The starting design was a 75-residue minibinder that laid two helices against its target, a DUF1573 domain-containing protein from Bacteroidota.

Target sequence: MKKLFSILAMVFGLSLGLSAQESTIPNPDPNAPDIKFENETLDYGVIEFDANGIREFKFTNTGKTPLTITSVTGECGCTATTIDGKPGWPQEPILPGKSGVIKVKYDTKREGRFEKNVTVASNAKFATKKIRIKGEIKAKPATGEN

Starting binder: ESLKEILQKLLKAMEKEYFAMQNAMTRIAEKIEKKDKNDDDDVDELIYEYQMLARMQSELRRMIEALQELLKALD

In silico complex, binder last:
């Protein structure tokens, strides 16, 4: 405990200059979990204005130790990763060989074409993984009448 | 003792702590698996502890990566 605290204090200042950039350095644990997505891009297609914007990314832990997702972040306010006040990703560890889903919600009141990144942070071999959503939201239906 | 040698010792100590945290997290993950079958268990508390350790381990990982880059620059 004291040794861990001392190490964290000494190196904390060193890490402040290394902002949240995607890391190319693999996890020091050779048995680190690995996250494999069934599809790294989900295409909504062309959908109606204000349609259901919730979609799921299915993934599997293909490593040998428990996988933990620590955060899922959308590119802008257009893409929510907290749905009904709850994180859209599993809070429990994902054991080797097991699968889970990450839920995202696009704001389908935003007409037009979109393509947005979603960043997944975890204890996997590479600390961050980018996945994408894309599609097109039809124009709002006419509300007036003659 | 040179600066490089001091930093290499620090890196090895940080890696040891990283593995110790992974072992602790694995033990908690096993407890969570066993408790999912009980109506009365406190699995939410275990998940909270696990998530806290995972976040601390993520920060330690960033520090390890930063130190590795610094050591490369000293070569």
């Amino acid at each position: 405990m004291k040794k861990l605290f001392s190490i964290l204090a000494m190196v904390f200042g060193l890490s402040l200059g290394l902002s949240a950039q995607e890391s190319t350095i693999p996890n020091p644990d050779p048995n680190a979990p690995d996250i494999k997505f069934e599809n790294e891009t989900l295409d909504y297609g062309v959908i109606e204005f204000d349609a259901n914007g919730i979609r799921e990314f299915k993934f599997t832990n293909t490593g040998k130790t428990p996988l933990t997702i620590t955060s899922v972040t959308g590119e802008c306010g257009c893409t929510a990763t907290t749905i009904d006040g709850k994180p859209g990703w599993p809070q429990e560890p994902i054991l080797p060989g097991k699968s889970g889903v990450i839920k995202v919600k696009y704001d389908t009141k935003r007409e037009g074409r979109f393509e947005k990144n979603v960043t997944v942070a975890s204890n996997a071999k590479f600390a961050t993984k980018k996945i994408r959503i894309k599609g097109e939201i039809k124009a709002k239906p006419a509300t007036g009448e003659n | 003792e040179s600066l490089k040698e001091i930093l290499q010792k620090l890196l090895k100590a940080m890696e040891k702590e990283y593995f110790a945290m992974q072992n602790a997290m694995t033990r908690i993950a096993e407890k969570i698996e066993k408790k999912d079958k009980n109506d009365d268990d406190d699995v939410d508390e275990l998940i909270y502890e696990y998530q806290m350790l995972a976040r601390m381990q993520s920060e330690l990982r960033r520090m390890i990566e930063a130190l590795q880059e610094l050591l490369k620059a000293l070569d």

All structures and binding effects described here were computed, not measured.

On binder helix 1, Tyr18 and Phe19 met the target loop running from Asn27 to Pro30. On helix 2, Tyr50 hydrogen-bonded to target Thr68, and Arg61 to the backbone of target Ala124 and Lys125. Binder Leu10, Met14 and Met63 leaned on a hydrophobic target helix around Val11. Each mutant was built from, and compared with, the best design so far, called the incumbent.

## Mutant 1: p.Met63Lys

The p.Met63Lys mutant was predicted to bind on par with the starting design and was not kept. Methionine had touched target Val11 and Phe12, whereas lysine touched Phe12 and Ser15, and binder Gln68 gained contact with target Ile25. Lysine's long carbon chain may have stood in for methionine.

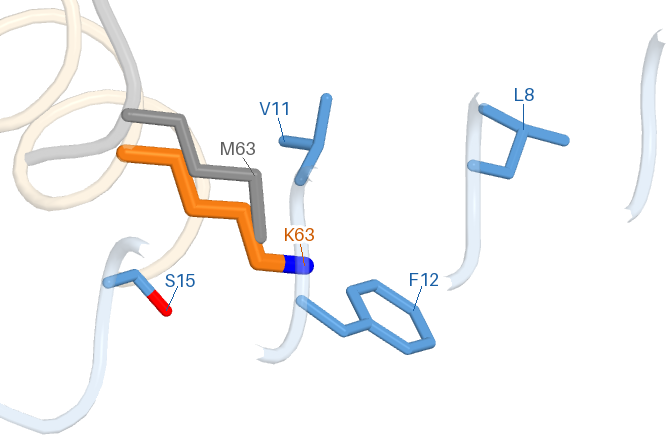
The p.Met63Lys site, with the old side chain in gray, the new in orange, and target Leu8, Val11, Phe12 and Ser15 in blue. These views use one predicted model apiece and draw its polar contacts as dashes; some don't hold up in repeat predictions, and the text doesn't count them.

## Mutant 2: p.Glu65Asp

Introduced into the incumbent, p.Glu65Asp left computed binding about the same and was set aside. The shorter acid stayed against target Ile25 but lost the hydrogen bond to Ser23. New hydrogen bonds from binder Gln51 and Arg61 to the target may have compensated.

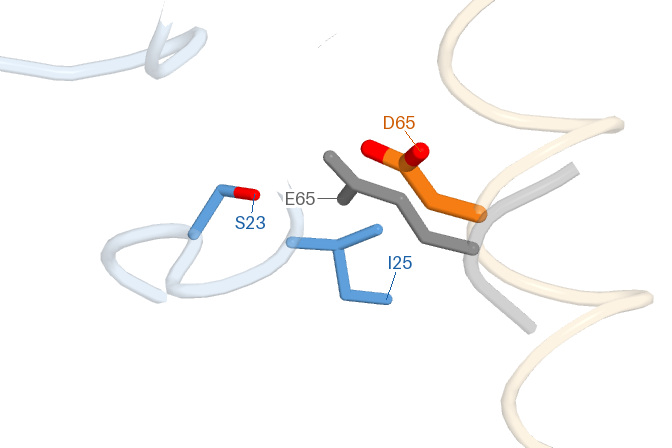
The p.Glu65Asp change beside target Ser23 and Ile25.

## Mutant 3: p.Gln51Met

After p.Gln51Met, the binder was predicted to hold the target more tightly, and it became the incumbent. On helix 2, glutamine had hydrogen-bonded to the backbone of target Gln91. Methionine instead nestled against target Thr68, Gln91 and Glu92, while binder Ser58 gained contact with target Thr70. Even polar residues offer carbon surfaces, and covering them was probably worth more than the hydrogen bond.

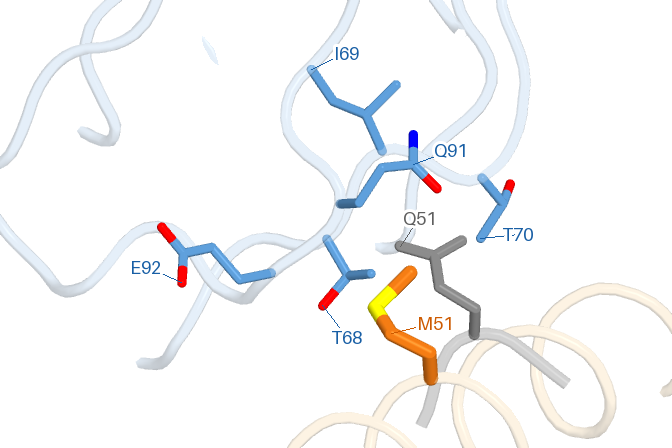
The p.Gln51Met change among target Thr68, Thr70, Gln91 and Glu92.

## Mutant 4: p.Gln22Ser

The p.Gln22Ser mutant showed stronger predicted binding than the incumbent and replaced it. This helix 1 glutamine had only grazed target Asp29, Pro66 and Asn123, and serine grazed Asp29 alone. Farther away, binder Leu7 picked up target Ile7. Trimming a flexible, poorly engaged side chain may have eased the fit, though the contacts gave no clear explanation.

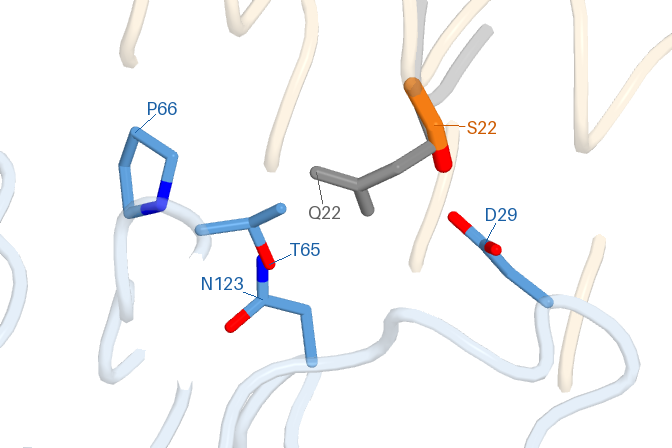
The p.Gln22Ser change near target Asp29, Pro66 and Asn123.

## Mutant 5: p.Tyr18Ala

In the incumbent, p.Tyr18Ala produced a large loss in predicted binding and was discarded. Tyrosine had hydrogen-bonded to target Asn27 and rested against Asn27, Pro28 and Asp29. The mutant could not be placed reliably on the target, which suggested that the ring and its hydrogen bond helped anchor helix 1.

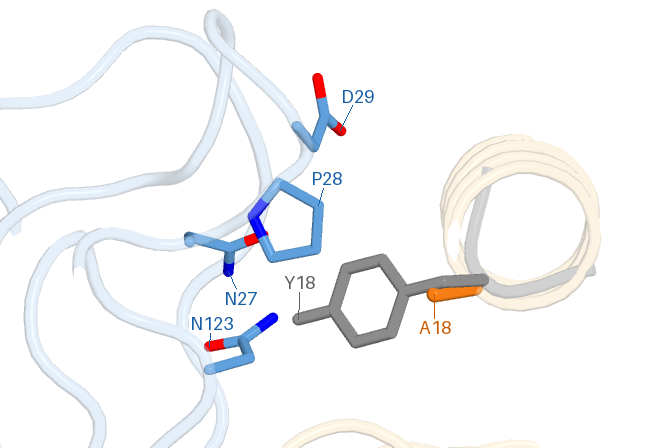
The p.Tyr18Ala mutant laid onto the earlier pose, with target Asn27, Pro28, Asp29 and Asn123.

## Mutant 6: p.Leu7Phe

After p.Leu7Phe, the modelled grip was about as tight as the incumbent's, so leucine stayed. Both side chains, near the start of helix 1, lay against target Ile7. The larger ring found no additional partner.

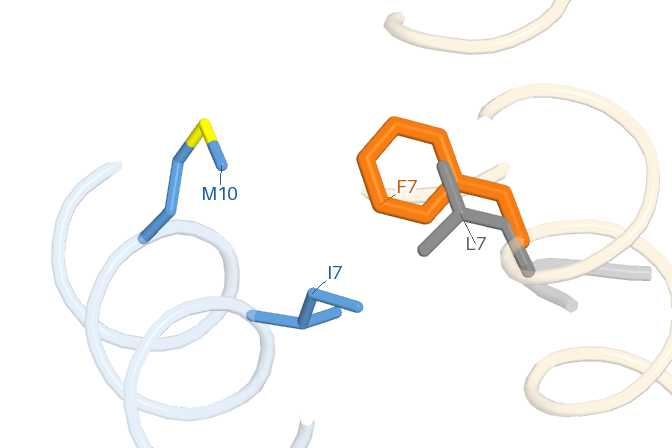
The p.Leu7Phe change beside target Ile7 and Met10.

## Mutant 7: p.Phe19Ile

The p.Phe19Ile mutant was expected to bind more strongly than the incumbent and was carried forward. Phenylalanine had covered target Pro28, Asp29 and Pro30. Isoleucine kept only the first two, but binder Ser22, one helical turn away, now hydrogen-bonded to target Asp29. The compact, branched side chain may have let this loop settle more favorably against the helix.

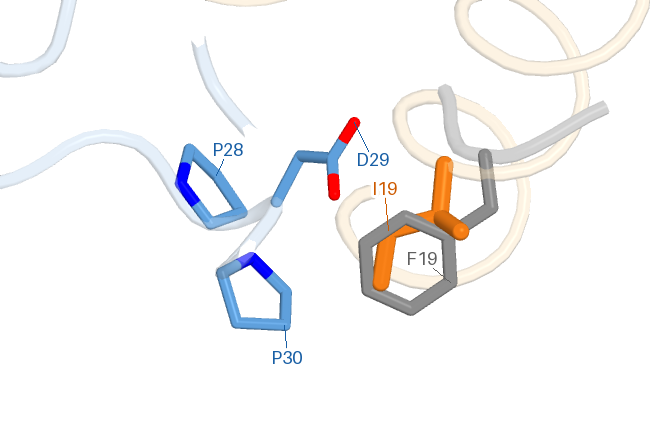
The p.Phe19Ile change against target Pro28, Asp29 and Pro30.

## Mutant 8: p.Lys72Gln

Placed in the incumbent, p.Lys72Gln made no net difference to predicted binding and was dropped. Neither residue, near the end of helix 2, steadily touched the target. Binder Arg62, Leu67 and Glu69 lost their respective contacts with target Ser19, Val11 and Leu18, apparently at little cost.

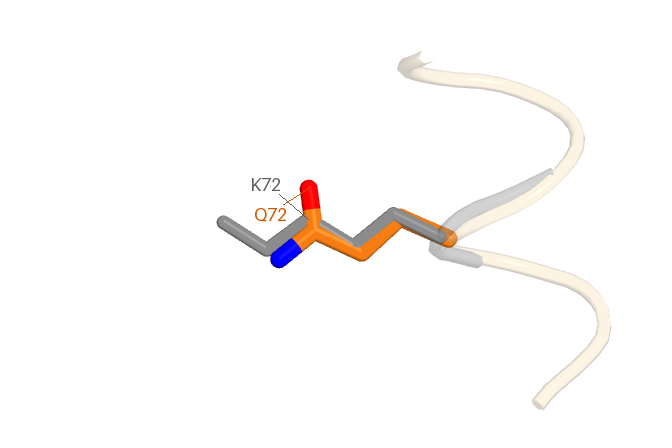
The p.Lys72Gln site, with the old binder laid onto the new pose and no target residue close enough to draw.

## Mutant 9: p.Lys31Gln

With p.Lys31Gln, the binder was computed to hold on about as tightly as the incumbent, which stood. This helix 1 position had no lasting target contact with or without its charge. Elsewhere, binder Arg62 let go of target Ser19.

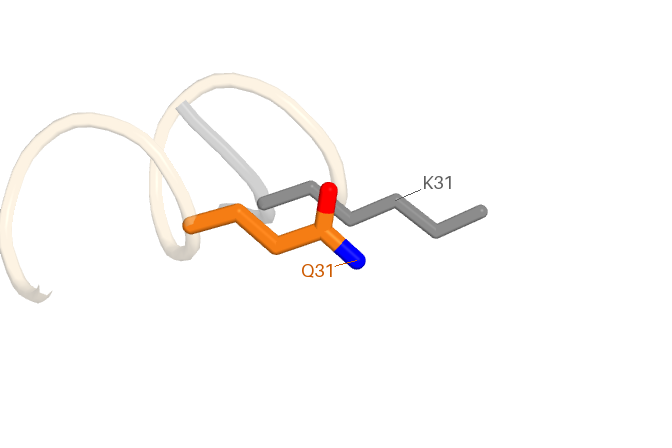
The p.Lys31Gln site, with no target residue near enough to show.

## Mutant 10: p.Asp44Lys

The p.Asp44Lys mutant roughly matched the incumbent in predicted binding and was not adopted. Neither side chain engaged the target steadily from this spot on helix 2, which probably explained why even a charge reversal was tolerated.

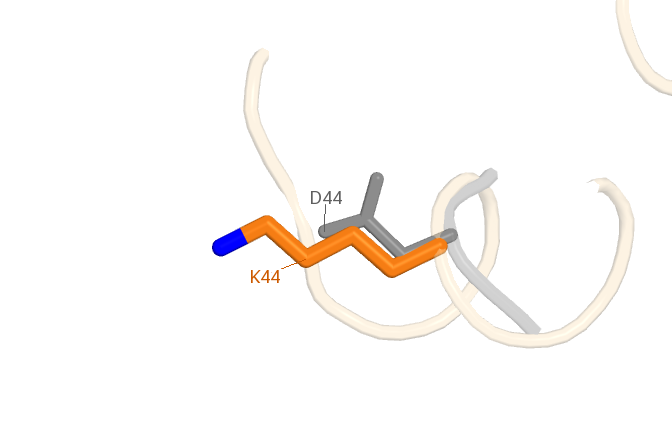
The p.Asp44Lys site, with no target residue within drawing range.

## Mutant 11: p.Ile19Leu

Introducing p.Ile19Leu produced no net shift in computed binding, and isoleucine remained. Leucine kept target Asp29 but gave up Pro28, while binder Glu69 lost target Leu18. An aliphatic side chain of the same size seemed to serve despite its different branching.

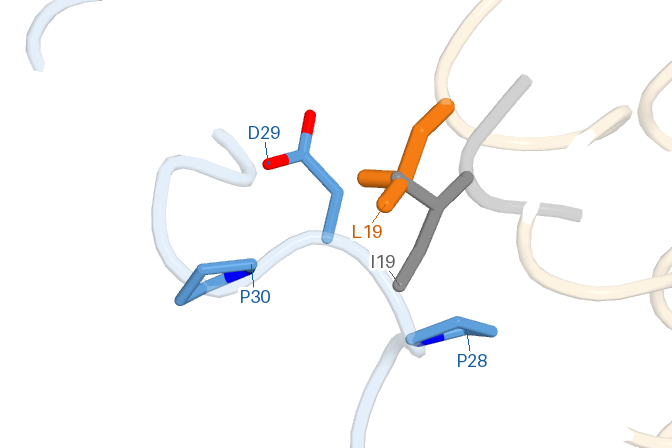
The p.Ile19Leu change beside target Pro28, Asp29 and Pro30.

## Mutant 12: p.Leu67Ala

After p.Leu67Ala, the predicted hold was about as firm as before, so the incumbent stayed. Like leucine, alanine reached target Val11 from helix 2. Binder Ile6 and Ala66 gained contacts with target Ile7 and Val11, respectively, and the backbone of binder Glu1 hydrogen-bonded to target Lys3, perhaps offsetting the lost bulk.

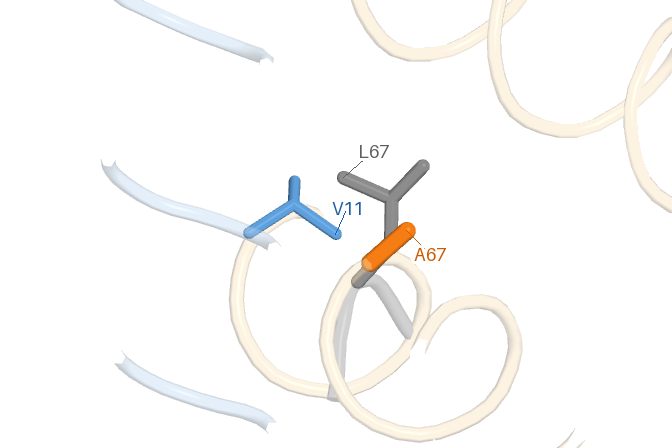
The p.Leu67Ala change next to target Val11.

## Mutant 13: p.Gln68Ser

The p.Gln68Ser mutant was expected to bind on par with the incumbent and was passed over. Glutamine on helix 2 had rested against target Ile25, which serine only brushed. That contact apparently contributed little.

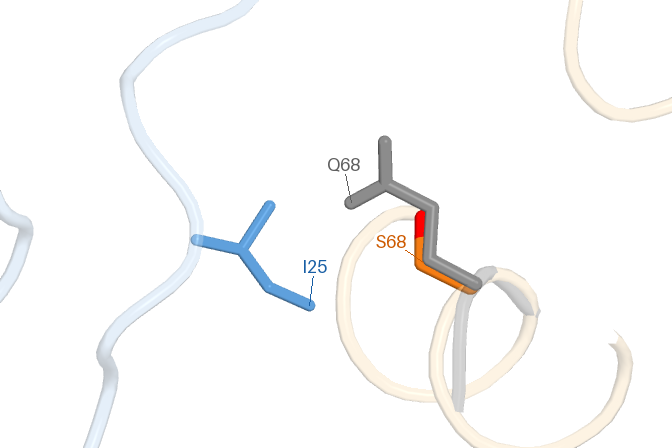
The p.Gln68Ser change next to target Ile25.

## Mutant 14: p.Ile19His

Brought into the incumbent, p.Ile19His produced a loss in predicted binding and was rejected. Where isoleucine had pressed against target Pro28 and Asp29, histidine scarcely reached Asp29. Binder Glu15, Gln68 and Glu69 also lost their respective contacts with target Pro28, Ile25 and Leu18. A polar ring probably suited this proline-rich loop less well than isoleucine or leucine did.

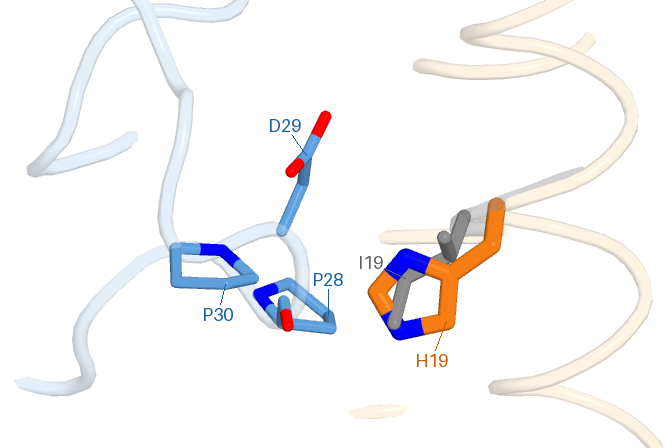
The p.Ile19His change near target Pro28, Asp29 and Pro30.

## Mutant 15: p.Ala54Trp

After p.Ala54Trp, the binder was predicted to hold on far more loosely than the incumbent, so alanine was retained. Its methyl group had sat against target Thr68, as did binder Tyr50 and Met51. No dependable pose emerged with tryptophan, most likely because the bulky ring had no room there.

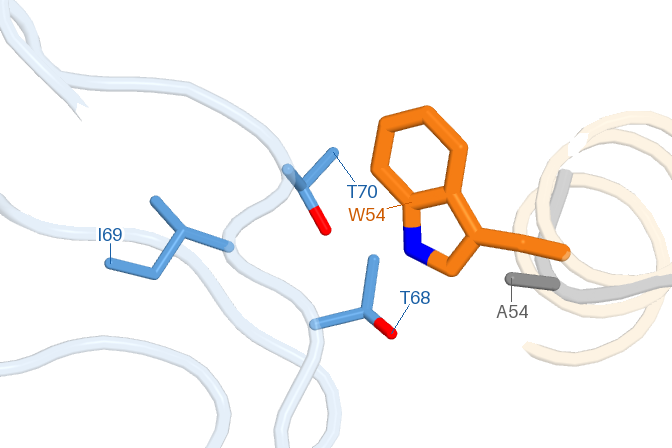
The p.Ala54Trp change with target Thr68, Ile69 and Thr70.

## Mutant 16: p.Leu10Arg

The p.Leu10Arg mutant showed computed binding similar to the incumbent's and was not kept. In the incumbent, this leucine touched target Leu8, whereas arginine found no steady partner. Binder Arg62, Ala66 and Glu69 also lost contacts with the same target helix, suggesting that it supplied little of the predicted affinity.

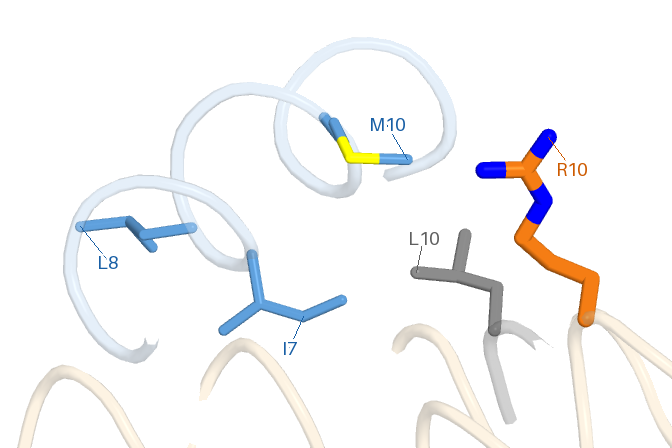
The p.Leu10Arg change near target Ile7, Leu8 and Met10.

## The final design

The best design combined p.Phe19Ile + p.Gln22Ser + p.Gln51Met. It was predicted to bind far better than the start, and its interface was modelled with confidence.

Final binder: ESLKEILQKLLKAMEKEYIAMSNAMTRIAEKIEKKDKNDDDDVDELIYEYMMLARMQSELRRMIEALQELLKALD

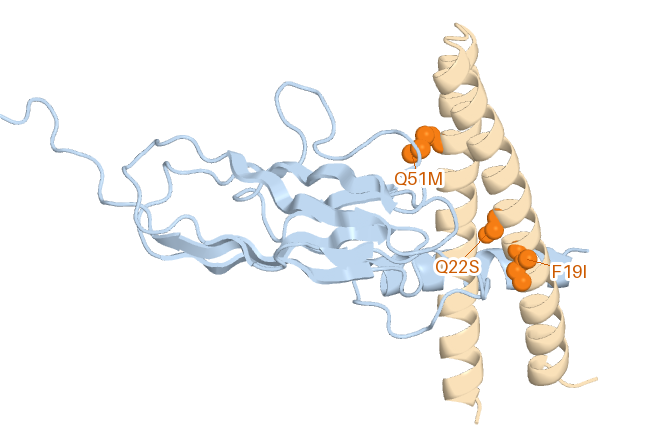
The whole final complex, with the target in pale blue, the binder in pale orange and side chains that differ from the start as orange spheres.

The predictions favored a close fit to two target regions. Against the target's Asn27 to Asp29 loop, they favored binder Tyr18, a medium aliphatic residue (isoleucine or leucine) at position 19, and a small serine at 22 that could hydrogen-bond to target Asp29. Around target Thr68, Gln91 and Glu92, they favored flexible, nonpolar methionine at binder position 51 and small alanine at 54. Binder Tyr50 and Arg61 made hydrogen bonds in both the starting and final designs, though neither was varied.

Single changes facing the target's hydrophobic helix or Ile25, or lying away from the interface, made little predicted difference. What the predictions advised against in the binder was cutting Tyr18 back to alanine, placing histidine at 19 and crowding position 54 with tryptophan.